Interviewer: The target is a metalloregulator ArsR/SmtB family transcription factor from Micrococcales, possibly one domain of it: MREDLEPAAELFKVLSSASRLRLLRELERERSTVGSLAERTGLSQPLVSQHLRTLRSAGLVAVERIGREAHYSVADTHVTRIVDDAVRHALEG

The starting minibinder is: QPLSSGPYSREQLEEWAAELKALLKEEVGPSPEAIAERAKEVAKTLAEDFSGMSEEEAEAIRRLIVA

The predicted pose of the binder on its target:
Amino acid sequence: MREDLEPAAELFKVLSSASRLRLLRELERERSTVGSLAERTGLSQPLVSQHLRTLRSAGLVAVERIGREAHYSVADTHVTRIVDDAVRHALEG
Amino acid sequence: QPLSSGPYSREQLEEWAAELKALLKEEVGPSPEAIAERAKEVAKTLAEDFSGMSEEEAEAIRRLIVA
């Protein structure tokens, strides 16, 4: 039976954005709102919202509404390990 | 002039729409139909994520993206 690589390829497309990698790294540290993430990353709030939409659609982040605000968190720690390894590899001289 | 009762100026909404349109073109390609479909979801997300943003402001962004 042939191994299906399309889901992995789609995952790497989602991860191919430095902004999305940065957002995942921030969410690893703590659950956060769009406003908090925008402040910490320097991205505009609408860009943060759009990137989080892409990450959520890929199953990588989850959202919980607390009051009137959406709070985002990492949903898939296997992916965060992949990202961590990739970042470490890219930074090795 | 203000577009709505929300906290964001027309100039701010226009700037955001331009940023978002550029991002959407990179993500879904140049098709106006694909951009328009994604812009609907962008507007919904903005209204949900920004406690101070009105539905009118979010709709204004959607219209500016597809204009």

Designer: All structures and binding outcomes here are computational estimates, and none has been measured.

Interviewer: What is the verdict on S51→E in the binder?

Designer: Predicted to be neutral, so it is dropped. Serine in this loop only grazes target R68 and E69, and glutamate only grazes R68.

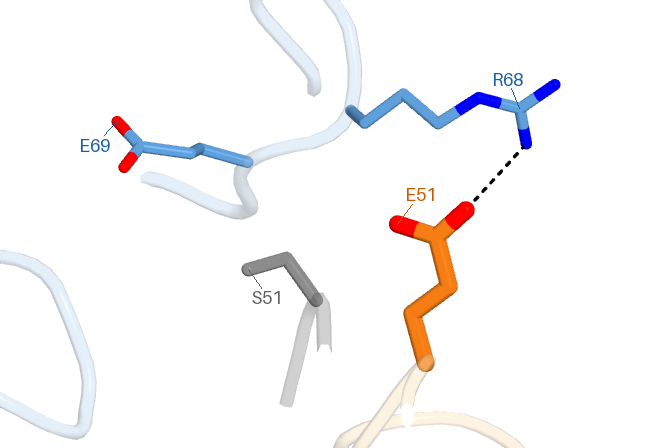
S51→E near target R68 and E69, with the old side chain gray, the new one orange and target residues blue. In every panel, a dashed line is a polar contact in that particular model; a bond that most other predictions lack is treated as absent in the text.

Interviewer: Does L23→F + L24→I favor or disfavor binding?

Designer: It favors predicted binding, giving a new best design so far. In the first helix, F23 lies against target L47, Q50 and H51 as leucine did, while position 24 makes no steady contact. Binder V42 and T45 gain contacts with target Q50, though D49 trades its hydrogen bond to target Y72 for a salt bridge to R53. The larger ring may fill the site better, but neither replacement is tested alone.

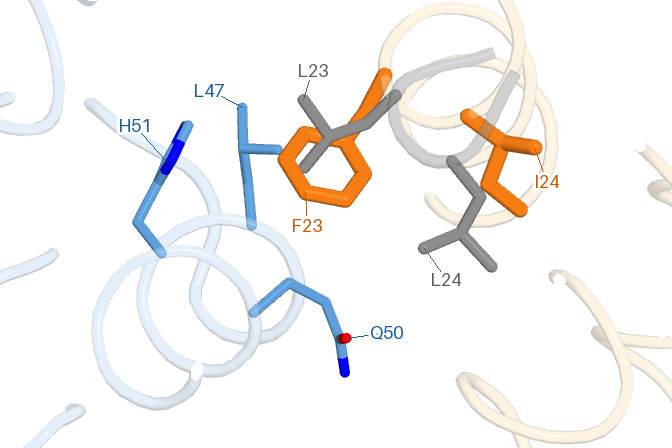
L23→F + L24→I with target L47, Q50 and H51.

Interviewer: Is V42→T + D49→W worth pursuing?

Designer: No, predicted binding is far worse. In the second helix, V42 touched target Q50, and D49 bonded to target S49 and R53. The variant cannot be placed reliably, so there are no new contacts to interpret.

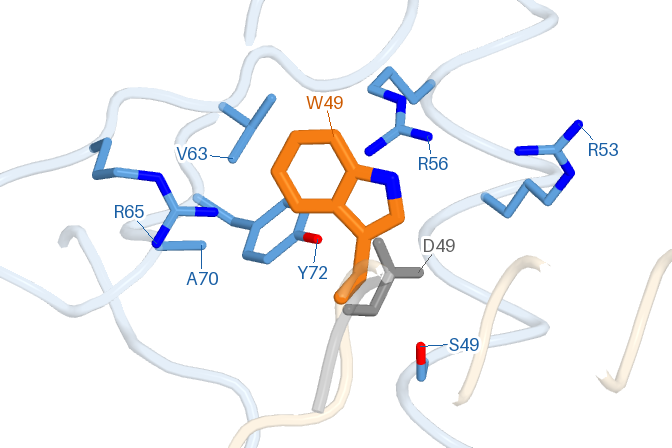
D49→W amid target S49, R53, R65 and Y72.

Interviewer: Your verdict on L46→Y?

Designer: Strongly detrimental in the prediction. Leucine in the second helix rests on target P46. Tyrosine keeps that contact, hydrogen-bonds to the proline's backbone and reaches target Q50. These gains don't explain the result, though the ring may be too bulky here.

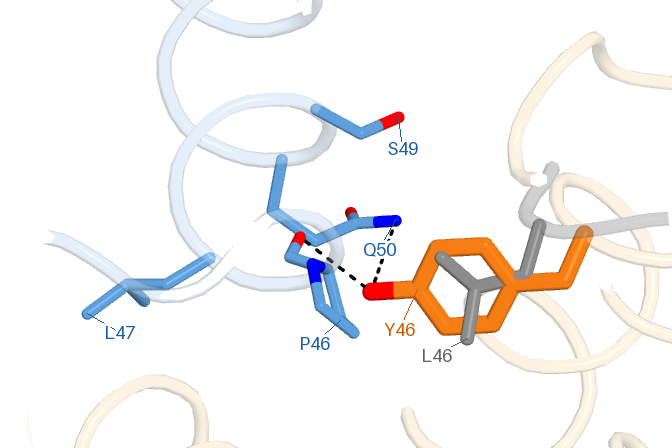
L46→Y beside target P46 and Q50.

Interviewer: How does E19→R affect binding?

Designer: It disfavors predicted binding. Glutamate in the first helix hydrogen-bonds to target S44, whereas arginine finds no steady partner. The lost contact or the reversed charge could be responsible.

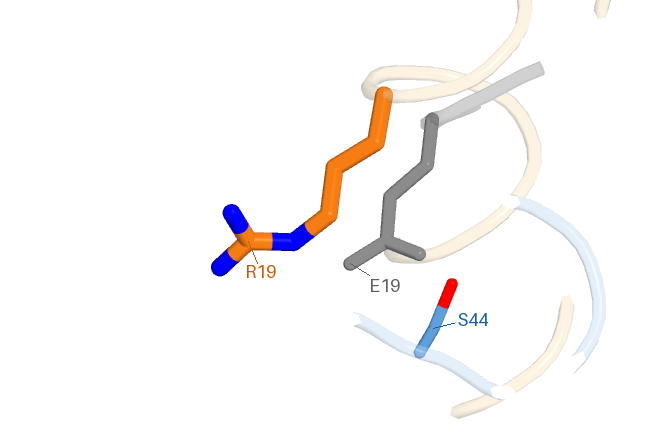
E19→R near target S44.

Interviewer: Is F50→I worth pursuing?

Designer: Yes, it is expected to bind better and becomes the best design so far. This loop residue keeps target Q45 and P46 but lets go of S49. Binder R38 gains a hydrogen bond to target Q50 as T45 loses one, and binder E19 and E48 reach target L47 and R65, respectively. A smaller hydrophobic side chain may let the helices settle better.

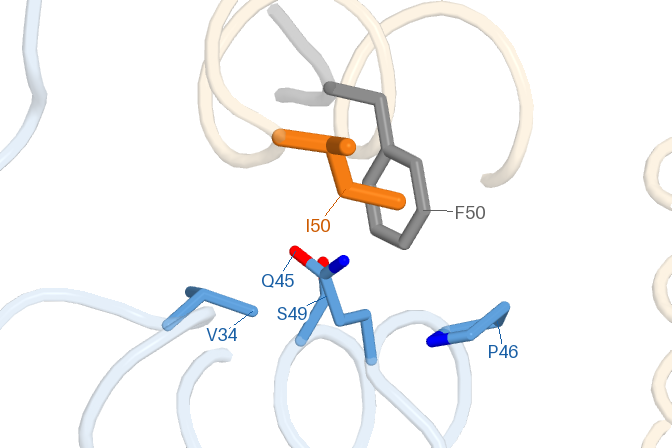
F50→I with target Q45, P46 and S49.

Interviewer: What about F23→H + D49→L?

Designer: The predicted verdict is strongly detrimental. Histidine keeps the ring's contacts with target L47 and Q50. In the best design so far, D49 touches target V34, S49 and Y72 and hydrogen-bonds to the last two. Leucine cannot form those bonds and touches only S49, a plausible cause, though histidine may contribute.

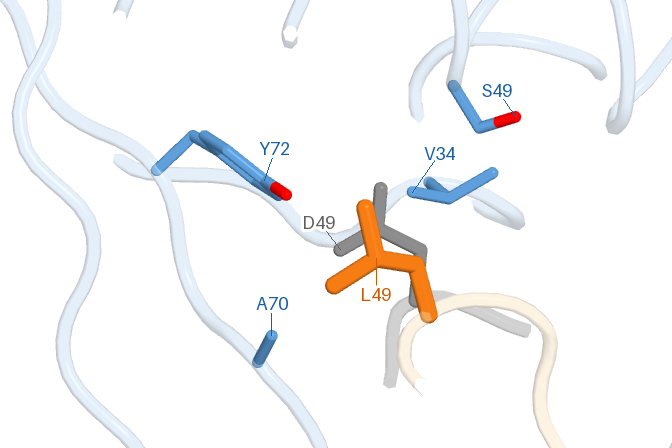
D49→L with target V34, S49 and Y72.

Interviewer: Does L20→I + I50→N help or hinder?

Designer: It greatly hinders predicted binding. Position 20, in the first helix, still meets target P46, but asparagine at 50 loses that proline and only brushes Q45. Losing nonpolar cover there probably hurts, although the two effects aren't separated.

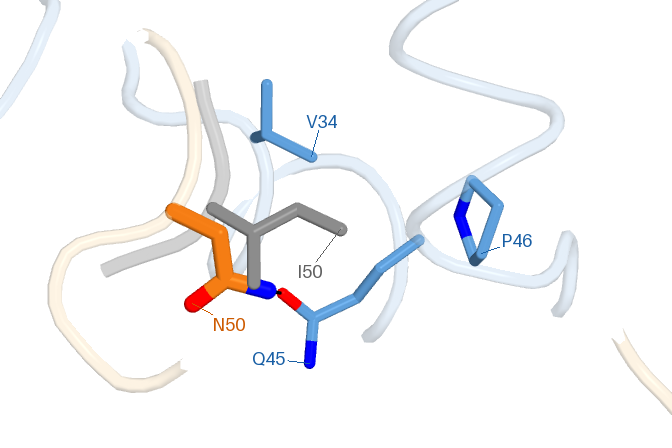
I50→N near target Q45 and P46.

Interviewer: Is V42→K worth taking further?

Designer: No, it is modelled as binding far worse. Valine sits against target Q50, while lysine makes no lasting contact. The binder shifts, R38 loses its bond to target Q50, and D49 slips off target V34 and S49. A long, charged side chain seems a poor fit.

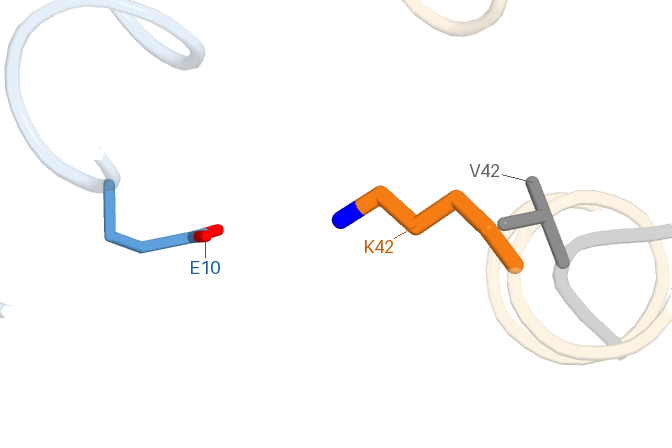
V42→K with target E10, the old binder laid onto the new pose.

Interviewer: The verdict on Y8→R + D49→Y?

Designer: Strongly detrimental, as computed. Y8, in an early loop, only skimmed target Q45, and neither new residue holds a steady contact. Position 49 gives up much more, including its bonds to target S49 and Y72, so it is the likelier cause.

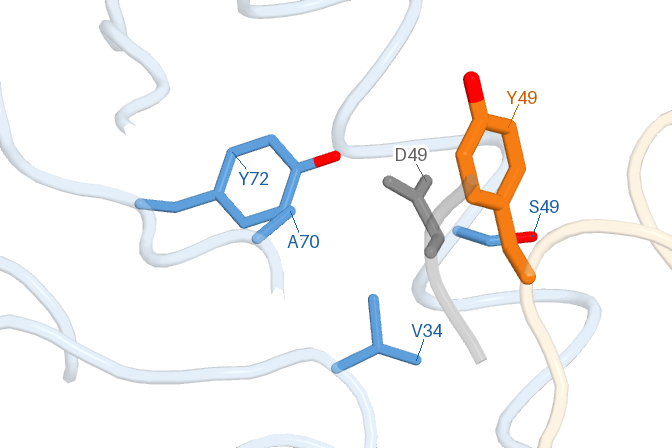
D49→Y with target V34, S49 and Y72.

Interviewer: Does F23→I + R38→M favor binding?

Designer: It strongly disfavors predicted binding. Isoleucine keeps target L47 but loses Q50. Methionine, in the second helix, cannot reproduce arginine's hydrogen bond to Q50, and binder V42 loses that glutamine too. The combined retreat from Q50 may explain the drop.

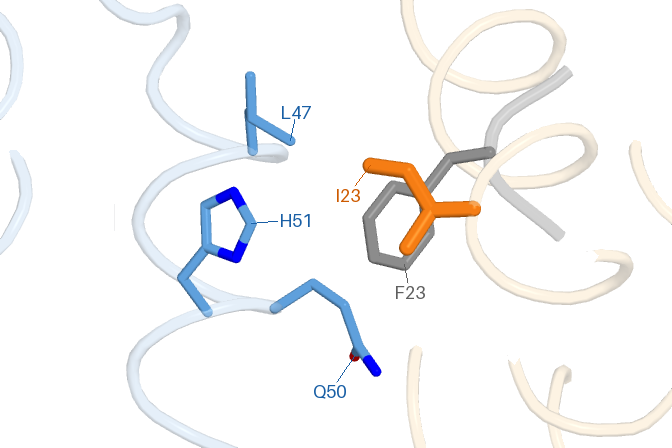
F23→I with target L47, Q50 and H51.

Interviewer: Is D49→T + I50→Y worth pursuing?

Designer: No, expected binding is far worse. Tyrosine still covers target Q45 and P46, but threonine hardly reaches target S49 and loses V34 and Y72. Being small and polar may not be enough at position 49, though tyrosine could share the blame.

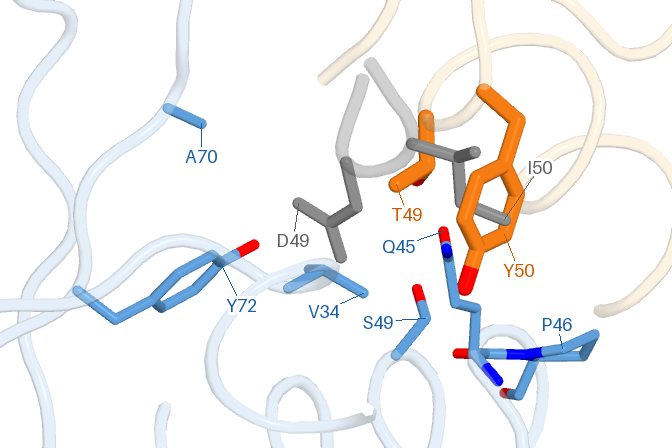
D49→T + I50→Y with target V34, Q45, P46, S49 and Y72.

Interviewer: Your verdict on I24→L + E41→D + S54→T?

Designer: Predicted to be beneficial, making this the best design so far. Positions 24 and 54 have no steady target contact before or after. E41, in the second helix, had none left either, but D41 forms a salt bridge with target R53, which binder T45 and E48 release. The shorter acid may be better placed, but it isn't tested alone.

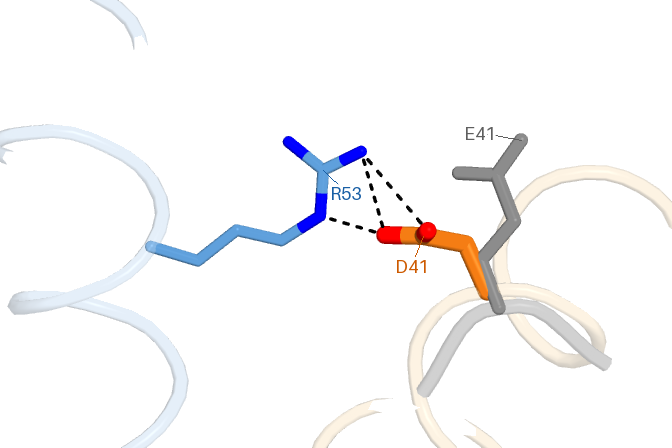
E41→D beside target R53.

Interviewer: On this design, does S51→E favor or disfavor binding?

Designer: Neither, by the prediction, so serine stays. It only grazes target E69, and glutamate brings a like charge near that residue at no evident cost.

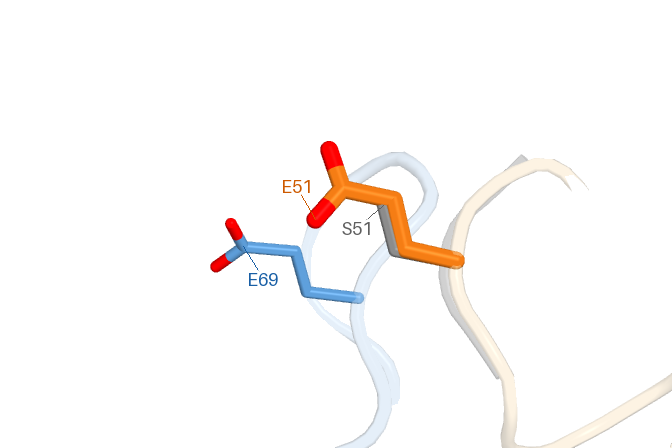
S51→E near target E69.

Interviewer: Is Y8→F worth pursuing?

Designer: Not for predicted binding, which is about unchanged. Removing the hydroxyl ends a faint contact with target Q45 that apparently contributes little.

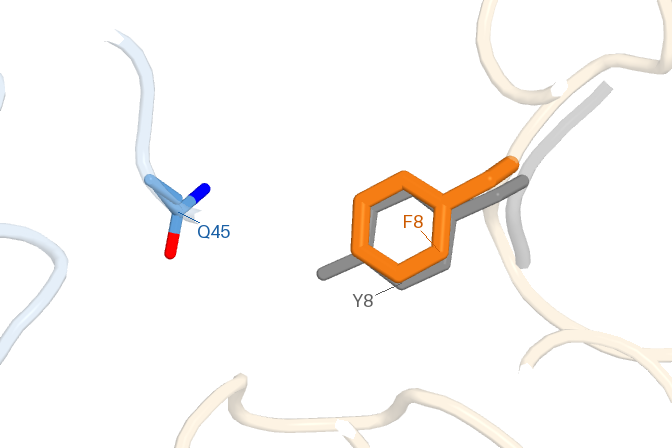
Y8→F near target Q45.

Interviewer: And the verdict on A18→T?

Designer: Computed as neutral, and not kept. Neither side chain at this spot in the first helix steadily touches the target.

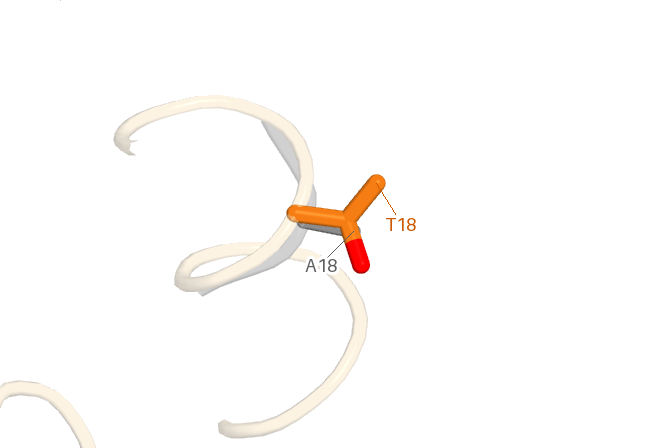
A18→T, with no target residue close enough to draw.

Interviewer: Does E19→I help or hinder?

Designer: Neither, in the prediction, so glutamate stays. Isoleucine loses the hydrogen bond to target S44 but keeps L47, and binder W16 gains target Q45. The bond therefore looks dispensable, and arginine's earlier penalty may reflect its charge or length.

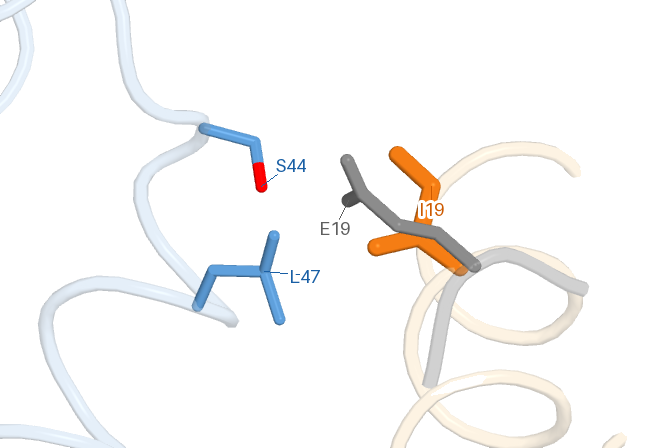
E19→I with target S44 and L47.

Interviewer: Is D49→Y by itself worth pursuing?

Designer: No, predicted binding is far worse. Tyrosine touches target Y72 and hydrogen-bonds to R56, but loses V34 and aspartate's bonds to S49 and Y72. Binder R38 also releases target Q50. This round isolates position 49 and suggests that its compact carboxylate matters.

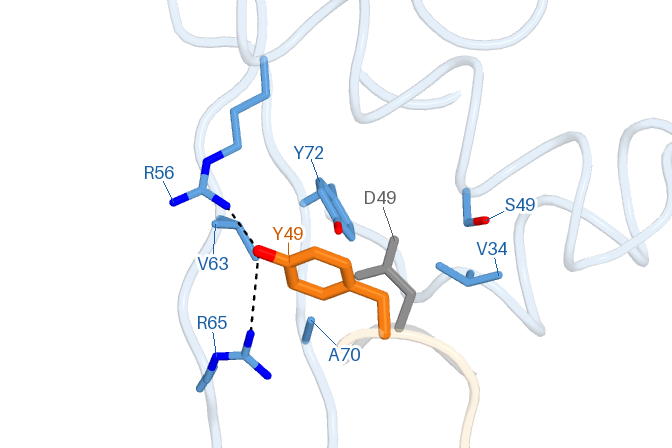
D49→Y with target V34, S49, R56 and Y72.

Interviewer: Which design comes out best overall?

Designer: The one carrying L23→F, E41→D, F50→I and S54→T, with position 24 back to leucine. It has a confidently modelled interface and is predicted to bind far better than the start: QPLSSGPYSREQLEEWAAELKAFLKEEVGPSPEAIAERAKDVAKTLAEDISGMTEEEAEAIRRLIVA

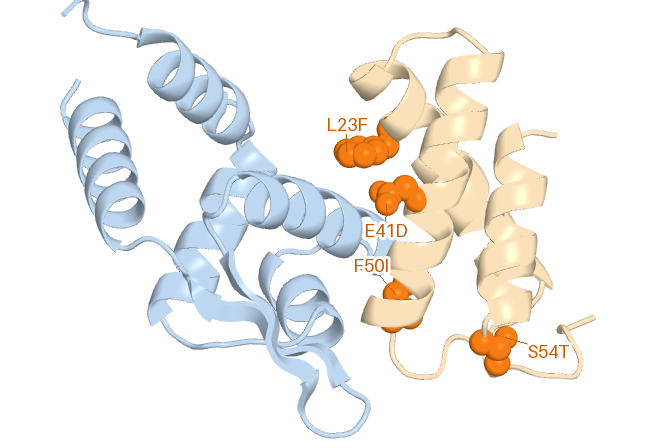
The final complex, with the target pale blue, the binder pale orange and side chains that differ from the start as orange spheres.

Interviewer: What does this target want from a binder?

Designer: The predictions favor nonpolar cover around target P46, supplied by binder W16, L20, L46 and I50, with isoleucine preferred over phenylalanine at 50. They favor binder F23 against target L47 and Q50, with compact V42 and hydrogen-bonding R38 also holding Q50, although support for F23 and R38 comes from combined replacements.

Acids suit the neighboring polar surface: binder D41 pairs with target R53, E48 with R65, and D49 bonds to S49 and Y72. Every variant replacing D49 fares far worse in the predictions.

They argue against tyrosine at binder position 46, lysine at 42, arginine at 19 and, less certainly, asparagine at 50. The conservative changes at 8 and 18, isoleucine at 19 and glutamate at 51 make little predicted difference.